# Reading a nanobody interface with O67189

The target, the protein with UniProt accession O67189: METTIFQFQKTFFTKPPKERVFVLHGEEQYLIRTFLSKLKEKYGENYTVLWGDEISEEEFYTALSETSIFGGSKEKAVVIYNFGDFLKKLGRKKKEKERLIKVLRNVKSNYVFIVYDAKLQKQELSSEPLKSVASFGGIVVANRLSKERIKQLVLKKFKEKGINVENDALEYLLQLTGYNLMELKLEVEKLIDYASEKKILTLDEVKRVAFSVSENVNVFEFVDLLLLKDYEKALKVLDSLISFGIHPLQIMKILSSYALKLYTLKRLEEKGEDLNKAMESVGIKNNFLKMKFKSYLKANSKEDLKNLILSLQRIDAFSKLYFQDTVQLLRDFLTSRLEREVVKNTSHGG

The starting nanobody: QVQLQESGGGLVQPGGSLRLSCAASGFTFSDYEMTWVRQAPGEGREWVSDISSSGGETKYADSVKGRFTIARDNVKNTLYLLMDSLKSDDTAVYYCAREMWDWQFEGYWDHWGQGTQVTVSS

This is the structural model for those sequences.
């Protein structure tokens, strides 16, 4: 079956197709992510994410066939990211590719969603294993929305809230975000809160309230909140990151990198090194990043950073050795830190 | 103000061909993905085909794939369904519809045509 994300979304949740294996791809990635968010709501505990770069061949095949045994015979939704990396692990062995195709063809109880982070070319779709998946499963494309369609969506949202947005303000917002649906959703919702009583938005107001930041903003926002010890907000941002399909390894890599750099900077300060020179020696050359790292150094002692590094190493080890959910381990870490800060504040602030 | 008007239906013998048209007005047609849906007597609505805003990508229900062709003319603001090798099972009212997304990115059709009857009988 070949279809669009529009049609697939409308049928899957009401009258799901007979097929059990689907490839999701396209230029409008946010539409795929919102579909997956609805899928997670539907399946709850039976929603499983696999990372093709992290999982062994045997674990992959087990996850595709495994059903819940403690709550009755309930189907699972298995979502696979980085499938290309998994295929690389199989290598050039023809027998291993044939096994993969056979396993995918014989999925009976679960739904399997193979998620690509780009639009696949015709050549890729015509190659194994995707050629076979097109035969016994489904290929679902999320095509780019036109700029005019995105403009009308945004305008309709403001109208629903009774907010008059000036034409130049609307055009500025669209250009600022580059018509990016995720950024637009966030910025429009902020502007709605800002204009909730006034009911009008001018260009100057949009310029003051809305801005676009670099890629991976939400991951850096999470790291920033954690390092400044705002664990309650960090938990909320973590949940948002996971719901939008951000890989937990990416979160761990960035956080670990920052923690190690900060620990190194503490040691260099103890040796009397100039802080600006020390920051450049660990790859921090941008003035904005230097300001942020100065804030992180003020908020964290050397002992705080050592304990953070050890905790991240334990999370990584438990994820790999005991196959525990990296996201849940990270949530448990943050919850424990939040509870410790509450006890500490009530003991000291009295 | 958005209007969609289907035409080109009629009575045809099995194995015959028809061309349906949907004239669009009151919006920038070239910005919108479009859908053909059909409804047989006593049955629910069945998706037939989708076309991208440019016309470069088309998708078909398995029941019509290889027999039907969706097309659009963005200069004339017209959507087409070319139906070949018609069967009695193709007897239905055929509708064109405009695809839309809400703020939660749930898809829906916000405007429909009046429909055109296709009857395939000997």
């Amino acid at each position: 079956m070949e279809t669009t994300i529009f049609q697939f979304q409308k049928t899957f949740f009401t009258k799901p197709p007979k097929e059990r294996v689907f490839v999701l791809h396209g230029e409008e990635q946010y539409l795929i992510r919102t579909f997956l968010s609805k899928l997670k709501e539907k399946y709850g505990e039976n929603y499983t994410v696999l990372w093709g770069d992290e999982i062994s061949e045997e674990e992959f095949y087990t996850a595709l066939s495994e059903t819940s045994i403690f709550g009755g015979s309930k189907e699972k939704a298995v979502v696979i990211y980085n499938f290309g990396d998994f295929l690389k692990k199989l290598g050039r062995k023809k027998k291993e590719k044939e096994r993969l195709i056979k396993v995918l063809r014989n999925v009976k109880s679960n739904y399997v969603f193979i998620v690509y982070d780009a639009k696949l070319q015709k050549q890729e779709l015509s190659s194994e294993p995707l050629k076979s998946v097109a035969s016994f499963g489904g290929i679902v494309v999320a095509n780019r929305l036109s700029k005019e369609r995105i403009k009308q969506l945004v305008l309709k949202k403001f109208k629903e809230k009774g907010i008059n947005v000036e034409n130049d303000a609307l055009e500025y917002l669209l250009q600022l975000t580059g018509y990016n649906l995720m950024e637009l959703k966030l910025e429009v919702e902020k502007l709605i809160d800002y204009a909730s009583e006034k009911k009008i938005l001018t260009l100057d107001e949009v310029k003051r309230v809305a801005f676009s930041v670099s890629e991976n903003v939400n991951v850096f926002e999470f790291v920033d909140l954690l390092l400044l010890k705002d664990y309650e907000k960090a938990l909320k941002v973590l949940d948002s990151l996971i719901s939008f399909g951000i890989h937990p390894l990416q979160i761990m890599k960035i956080l670990s990198s920052y923690a190690l750099k900060l620990y190194t900077l503490k040691r260099l300060e103890e040796k009397g090194e100039d802080l600006n020179k020390a920051m450049e020696s660990v790859g921090i050359k941008n003035n904005f990043l230097k300001m942020k790292f100065k804030s992180y150094l003020k908020a964290n002692s050397k002992e705080d950073l050592k304990n953070l590094i050890l905790s991240l190493q334990r999370i990584d080890a438990f994820s790999k050795l005991y196959f525990q959910d990296t996201v849940q381990l990270l949530r448990d870490f943050l919850t424990s830190r939040l509870e410790r800060e509450v006890v500490k504040n009530t003991s000291h602030g009295g | 103000q958005v209007q969609l008007q289907e035409s080109g239906g009629g009575l045809v013998q099995p194995g015959g061909s028809l061309r349906l048209s949907c004239a669009a007005s009151g919006f920038t047609f070239s910005d919108y993905e479009m859908t053909w849906v059909r409804q047989a007597p006593g049955e629910g609505r069945e998706w037939v085909s989708d076309i991208s805003s440019s016309g470069g990508e088309t998708k078909y229900a398995d029941s019509v794939k290889g027999r039907f062709t969706i097309a659009r003319d963005n200069v004339k603001n017209t959507l087409y369904l070319l139906m070949d090798s018609l069967k009695s099972d193709d007897t239905a009212v055929y509708y064109c519809a405009r695809e839309m997304w809400d703020w939660q990115f749930e898809g829906y059709w916000d405007h429909w045509g009046q429909g055109t009857q296709v009857t395939v009988s000997s």

The site is largely helical. It joins the target's N-terminal segment, from Met1 to Lys10, with the stretches from Tyr30 to Lys38, Val141 to Lys157 and Leu181 to Glu189. The binder meets it with all three CDR loops and some framework residues. Numbering is sequential along each chain and follows no antibody scheme.

Every structure here is a computed model, and every binding outcome a prediction rather than a measurement. Each mutant is made from and compared with the current lead, initially the starting nanobody.

## The edges of the CDR loops

Does mutating the binder's tyrosine 32 to histidine and serine 53 to arginine reduce its affinity for the target? Yes, predicted affinity falls sharply. In the lead, Tyr32 of CDR1 rests against target Arg149, while Ser53 of CDR2 has no lasting contact. The mutant cannot be placed reliably on the target, so its contacts are unknown. A smaller ring may support Arg149 less well, or the new arginine may fit poorly, but the two effects cannot be separated.

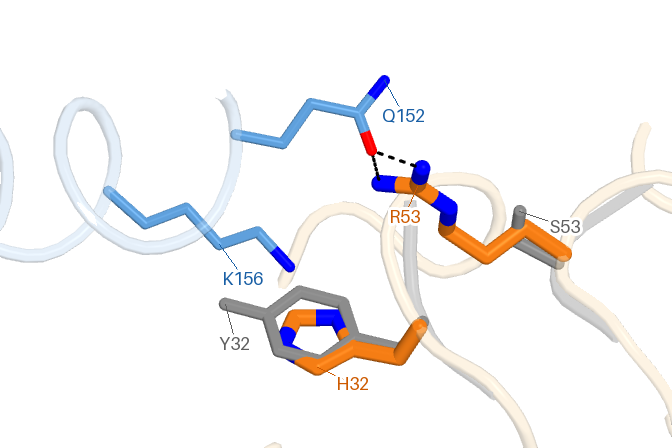
Tyrosine 32 to histidine and serine 53 to arginine, with the old binder overlaid on the new pose, old side chains in gray, new ones in orange, and target Gln152 and Lys156 in blue. Dashes in these pictures mark polar contacts in a single prediction; a bond that most other predictions lack is treated as absent in the text.

Does the aspartate 102 to tyrosine mutant bind less well than the current lead? Yes, it is predicted to bind far less well. Asp102, in CDR3, only grazes target Leu153, and the mutant has no dependable binding geometry. The contacts do not explain so large a loss. Perhaps the short aspartate helps shape the loop.

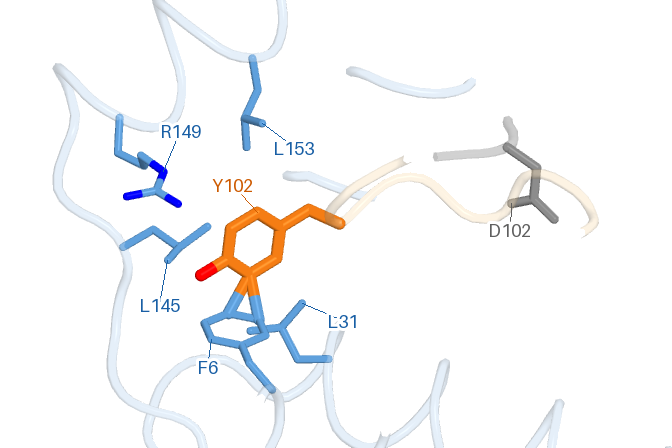
Aspartate 102 to tyrosine, with the old binder overlaid on the new pose, beside target Phe6, Leu31, Leu145, Arg149 and Leu153.

Would you expect methionine 100 to glycine to destabilise the complex? Yes, the modelled complex is greatly destabilised. Met100, also in CDR3, just brushes target Phe6 and Arg149, yet with glycine the binder's placement becomes uncertain. Glycine removes the side chain and frees the backbone, so methionine may matter mainly as support for the loop.

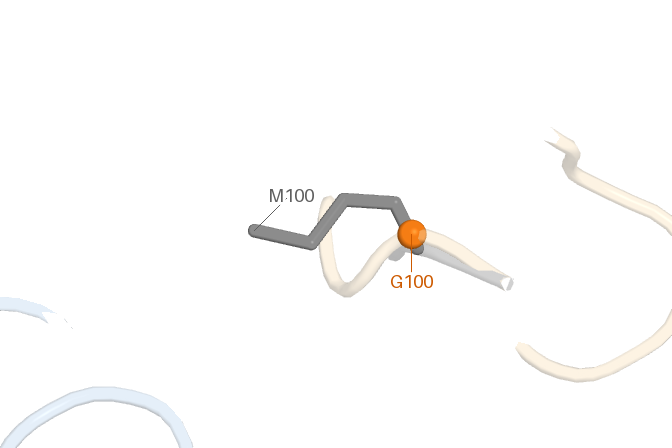
Methionine 100 to glycine, with the old binder overlaid on the new pose.

## CDR2 and the middle of CDR3

Does lysine 59 to asparagine weaken the interaction? Yes, the computed interaction is much weaker. Lys59 of CDR2 lies along target Glu2 and Thr3 and forms a salt bridge with Glu2. Asparagine is shorter and uncharged, so it plausibly offers too little surface to replace those contacts, though the mutant yields no trustworthy structure to confirm this.

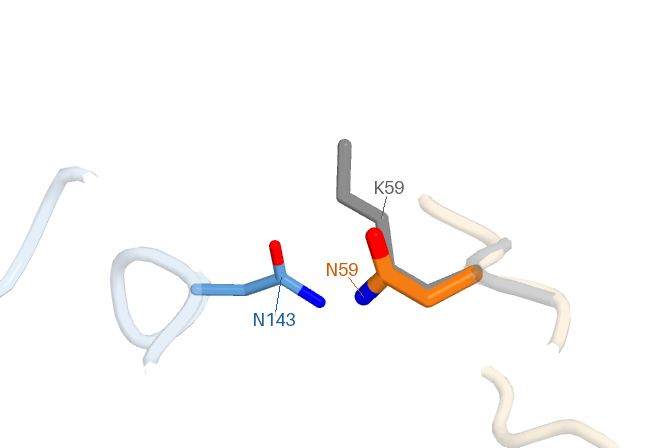
Lysine 59 to asparagine, with the old binder overlaid on the new pose, beside target Asn143.

After serine 53 to arginine and aspartate 102 to glutamate, does the binder attach better than before? No, it is predicted to attach far less well. Neither original residue does much directly, with only Asp102 skimming target Leu153, and the mutant settles into no convincing position. Glutamate preserves the charge, which suggests that length could matter at 102, but Arg53 could equally be responsible.

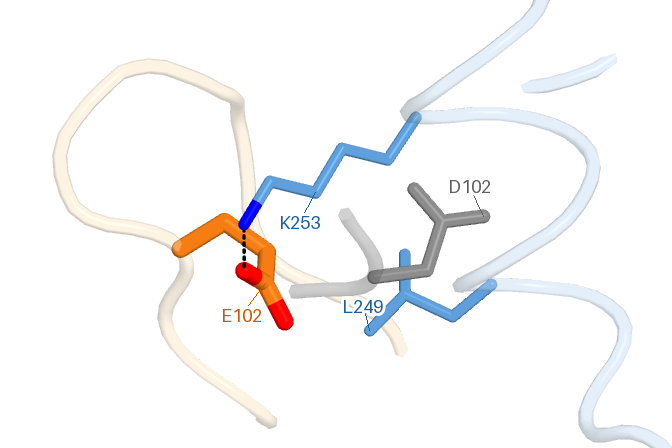
Aspartate 102 to glutamate, with the old binder overlaid on the new pose, beside target Leu249 and Lys253.

Do lysine 59 to tyrosine and glutamine 104 to glutamate reduce affinity? No, they raise the predicted affinity, and this mutant becomes the current lead. Tyr59 gives up the salt bridge but still lies against target Glu2 and Thr3, extends to Thr4 and Val141, and hydrogen-bonds to Asn143. A positive charge is therefore not essential here, and the asparagine result suggests that reach and surface count for more.

In CDR3, Gln104 hardly met target Thr34, whereas Glu104 forms a salt bridge with target Lys185, despite sitting near the like charge of Glu189. The binder's Trp101 also gains contact with target Gln9. Either mutation, or both, could account for the gain.

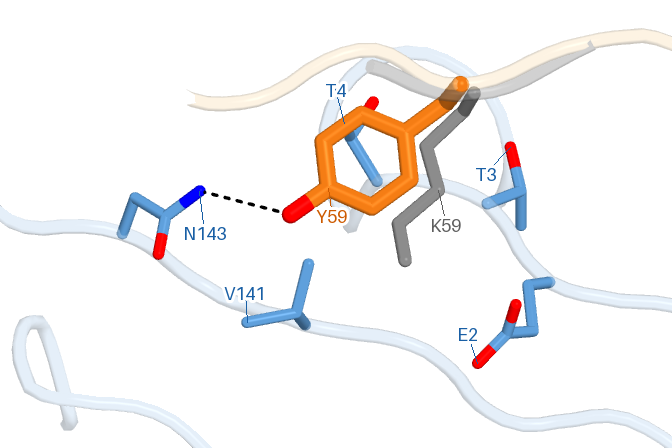
Lysine 59 to tyrosine, with target Glu2, Thr3, Thr4, Val141 and Asn143.

## Along the target's N-terminal helix

Does the mutant with glycine 107 to histidine and tyrosine 108 to aspartate bind less well than the current lead? Yes, its predicted binding is far poorer. In the lead's CDR3, the Gly107 backbone hydrogen-bonds to target Gln9 and Lys10, and Tyr108 hydrogen-bonds to target Lys156. No reliable arrangement emerges for the mutant. Histidine may crowd the helix, or aspartate may fall short of Lys156.

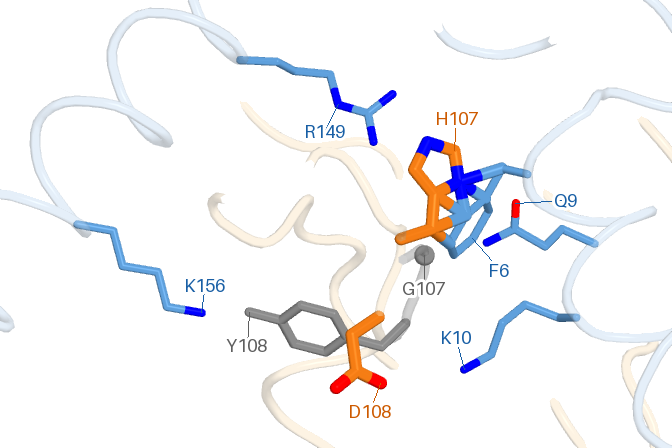
Glycine 107 to histidine and tyrosine 108 to aspartate, with target Phe6, Gln9, Lys10, Arg149 and Lys156.

Would you expect tryptophan 109 to asparagine to destabilise the complex? No, computed stability stays about the same, and the lead is retained. Trp109, late in CDR3, leans on target Phe6 and Lys10. Asn109 still touches Phe6 and hydrogen-bonds to Lys10. Elsewhere, binder Thr35 and Asp50 gain hydrogen bonds to target Gln7, while Gly107 loses its backbone bond to Lys10. These exchanges may roughly cancel.

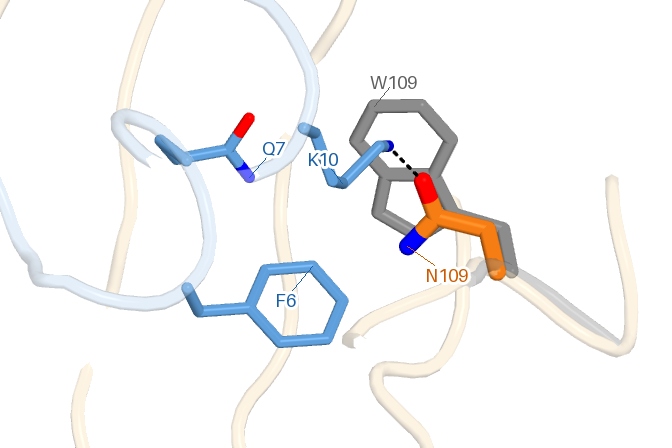
Tryptophan 109 to asparagine, with target Phe6, Gln7 and Lys10.

Do aspartate 50 to glutamate and glycine 107 to alanine weaken the interaction? No, the modelled interaction tightens slightly, and both mutations are carried forward. Asp50 of CDR2 hydrogen-bonds to target Thr4. The longer Glu50 keeps that bond, nestles against Thr4 and also bonds to target Gln7. Ala107 adds packing against target Phe6 and Lys10, keeping the backbone bond to Gln9 but not, in this model, the one to Lys10. A methyl group may fit where histidine would not, although neither substitution is tested alone.

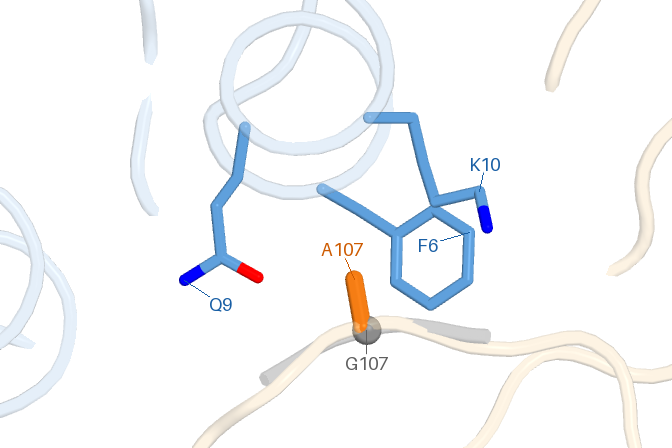
Glycine 107 to alanine, with target Phe6, Gln9 and Lys10.

## The CDR3 core and its neighbours

After tryptophan 103 to phenylalanine, does the binder attach better? No, its predicted attachment is far weaker. Trp103 sits among target Leu153, Val154, Lys157, Lys185 and Val188, with a backbone hydrogen bond to Lys185 and a hydrogen bond to Glu189. Phe103 loses these bonds and the Val188 contact, instead touching target Tyr30 and Leu184 and making a backbone bond to Tyr30. The binder shifts, rearranging its CDR1 contacts too. The site seems to need the size of the indole, its NH donor, or both.

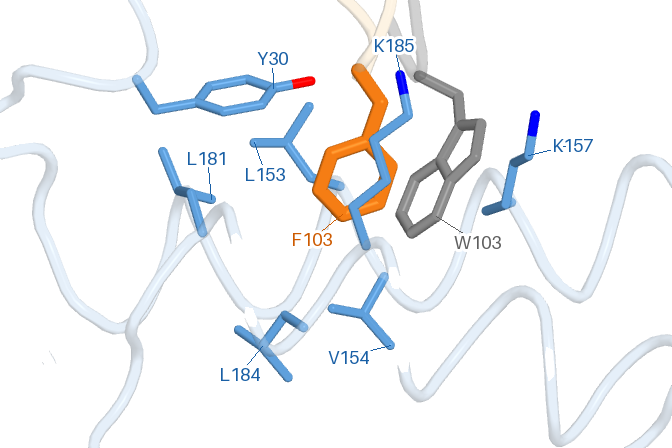
Tryptophan 103 to phenylalanine, with target Tyr30, Leu153, Val154, Lys157, Leu184 and Lys185.

Does glutamate 99 to tryptophan reduce affinity? Yes, predicted affinity drops. Glu99 of CDR3 touches target Phe6, hydrogen-bonds to Gln7 and makes a backbone bond to Arg149. Trp99 keeps the backbone bond and presses against Phe6, Gln7 and Lys10, but loses the bond to Gln7. Other CDR3 residues gain contacts, while binder Asp31 and Trp47 part from target Glu148 and Thr3, respectively. Extra bulk apparently does not make up for what is lost.

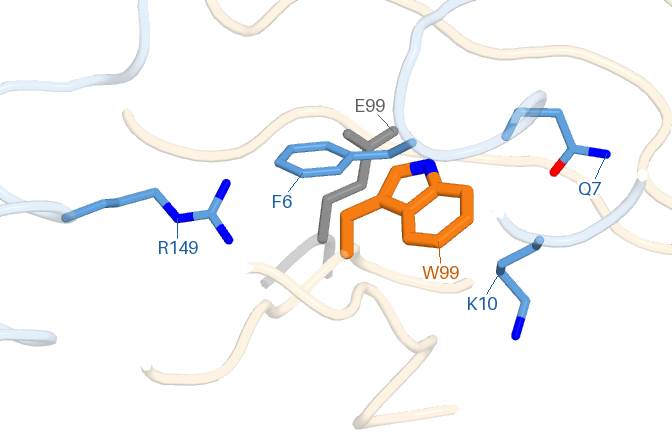
Glutamate 99 to tryptophan, with target Phe6, Gln7, Lys10 and Arg149.

Does the mutant with threonine 35 to aspartate and glutamate 57 to tryptophan bind less well than the current lead? Yes, it is expected to bind less well. Position 35, in CDR1, hydrogen-bonds to target Gln7 both before and after. In CDR2, the salt bridge from Glu57 to target Lys119 disappears, and Trp57 merely skims target Lys122. Nearby Tyr59 loses its hold on target Val141 and Asn143. These losses offer a likely explanation, though the new charge at 35 may contribute.

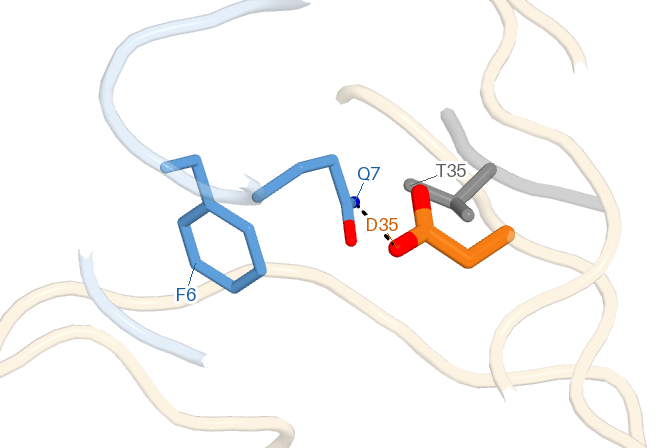
Threonine 35 to aspartate, with target Phe6 and Gln7.

Would you expect tryptophan 101 to tyrosine and aspartate 102 to isoleucine to destabilise the complex? Yes, the predicted destabilisation is large. Trp101 covers a hydrophobic patch of target Ile5, Phe6, Leu31 and Leu145, and the smaller Tyr101 no longer reaches Ile5. Ile102, like aspartate, scarcely meets target Leu153. Binder Glu104 gains a salt bridge with target Lys157, to little avail. Since replacing Asp102 alone was already costly, the smaller ring cannot simply take the blame.

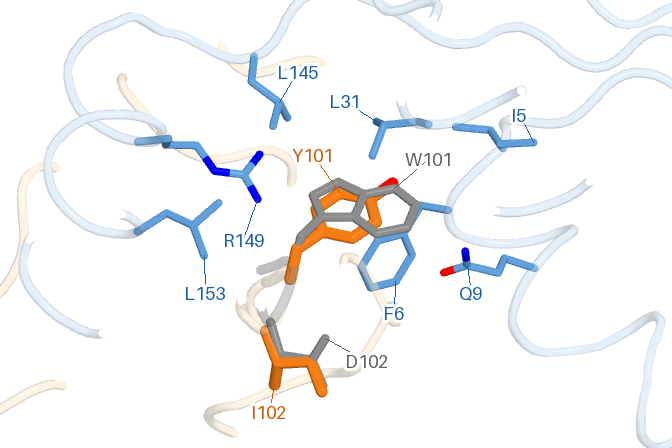
Tryptophan 101 to tyrosine and aspartate 102 to isoleucine, with target Ile5, Phe6, Leu31, Leu145 and Leu153.

## The CDR1 flank

Do aspartate 31 to tryptophan and threonine 35 to serine weaken the interaction? No, the computed interaction is slightly tighter, and this mutant takes the lead. Asp31 touches target Glu148, bringing like charges together. Trp31 keeps that contact without the charge and extends to target Gln152, while Ser35 preserves the hydrogen bond to target Gln7. Less repulsion and broader packing are plausible reasons, but serine's share is unknown.

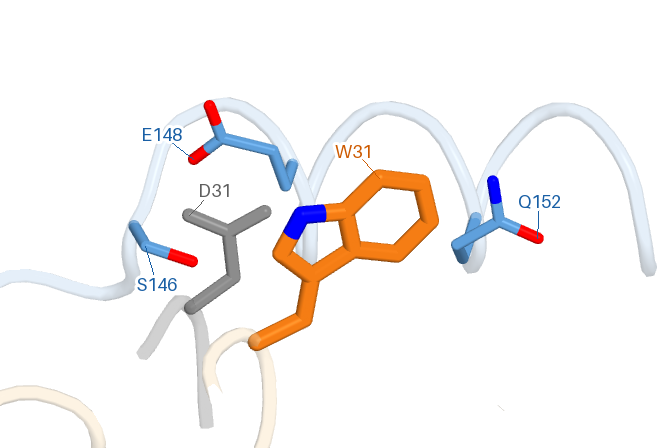
Aspartate 31 to tryptophan, with target Ser146, Glu148 and Gln152.

## The whole interface

This last lead is the best of the series. It differs from the start by Trp31, Ser35, Glu50, Tyr59, Glu104 and Ala107, and is predicted to bind far better, with a confidently modelled interface.

Its sequence: QVQLQESGGGLVQPGGSLRLSCAASGFTFSWYEMSWVRQAPGEGREWVSEISSSGGETYYADSVKGRFTIARDNVKNTLYLLMDSLKSDDTAVYYCAREMWDWEFEAYWDHWGQGTQVTVSS

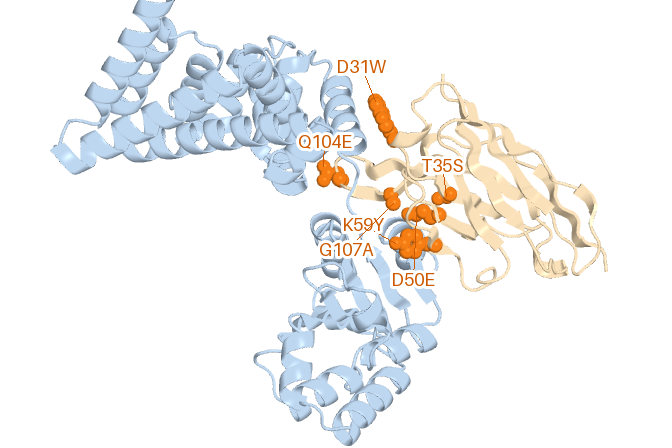
The final complex, with the target in pale blue, the binder in pale orange and the side chains that differ from the start as orange spheres.

The predictions favor an aromatic CDR3 core. Trp103 has the clearest support, lodged between the target stretches bearing Leu153 and Lys185. Trp101 covers the patch around target Phe6, and Phe105, never varied, lies against target Tyr30, Leu31 and Leu181.

Around that core, they favor tyrosine at binder position 59, a small residue at 107, and glutamates at 57 and 104 facing target lysines. Polar side chains at 35, 50 and 99 suit target Gln7, and an uncharged aromatic at 31 suits target Glu148. Many of these preferences rest on paired mutations. Position 109 accepts either tryptophan or asparagine.

The predictions argue against phenylalanine at 103, tryptophan at 99 and asparagine at 59 and, less certainly, against arginine at 53 or disturbing Tyr32 and Tyr108. They also favor keeping the binder's Met100 and Asp102, which hardly touch the target but may hold the aromatic core in shape.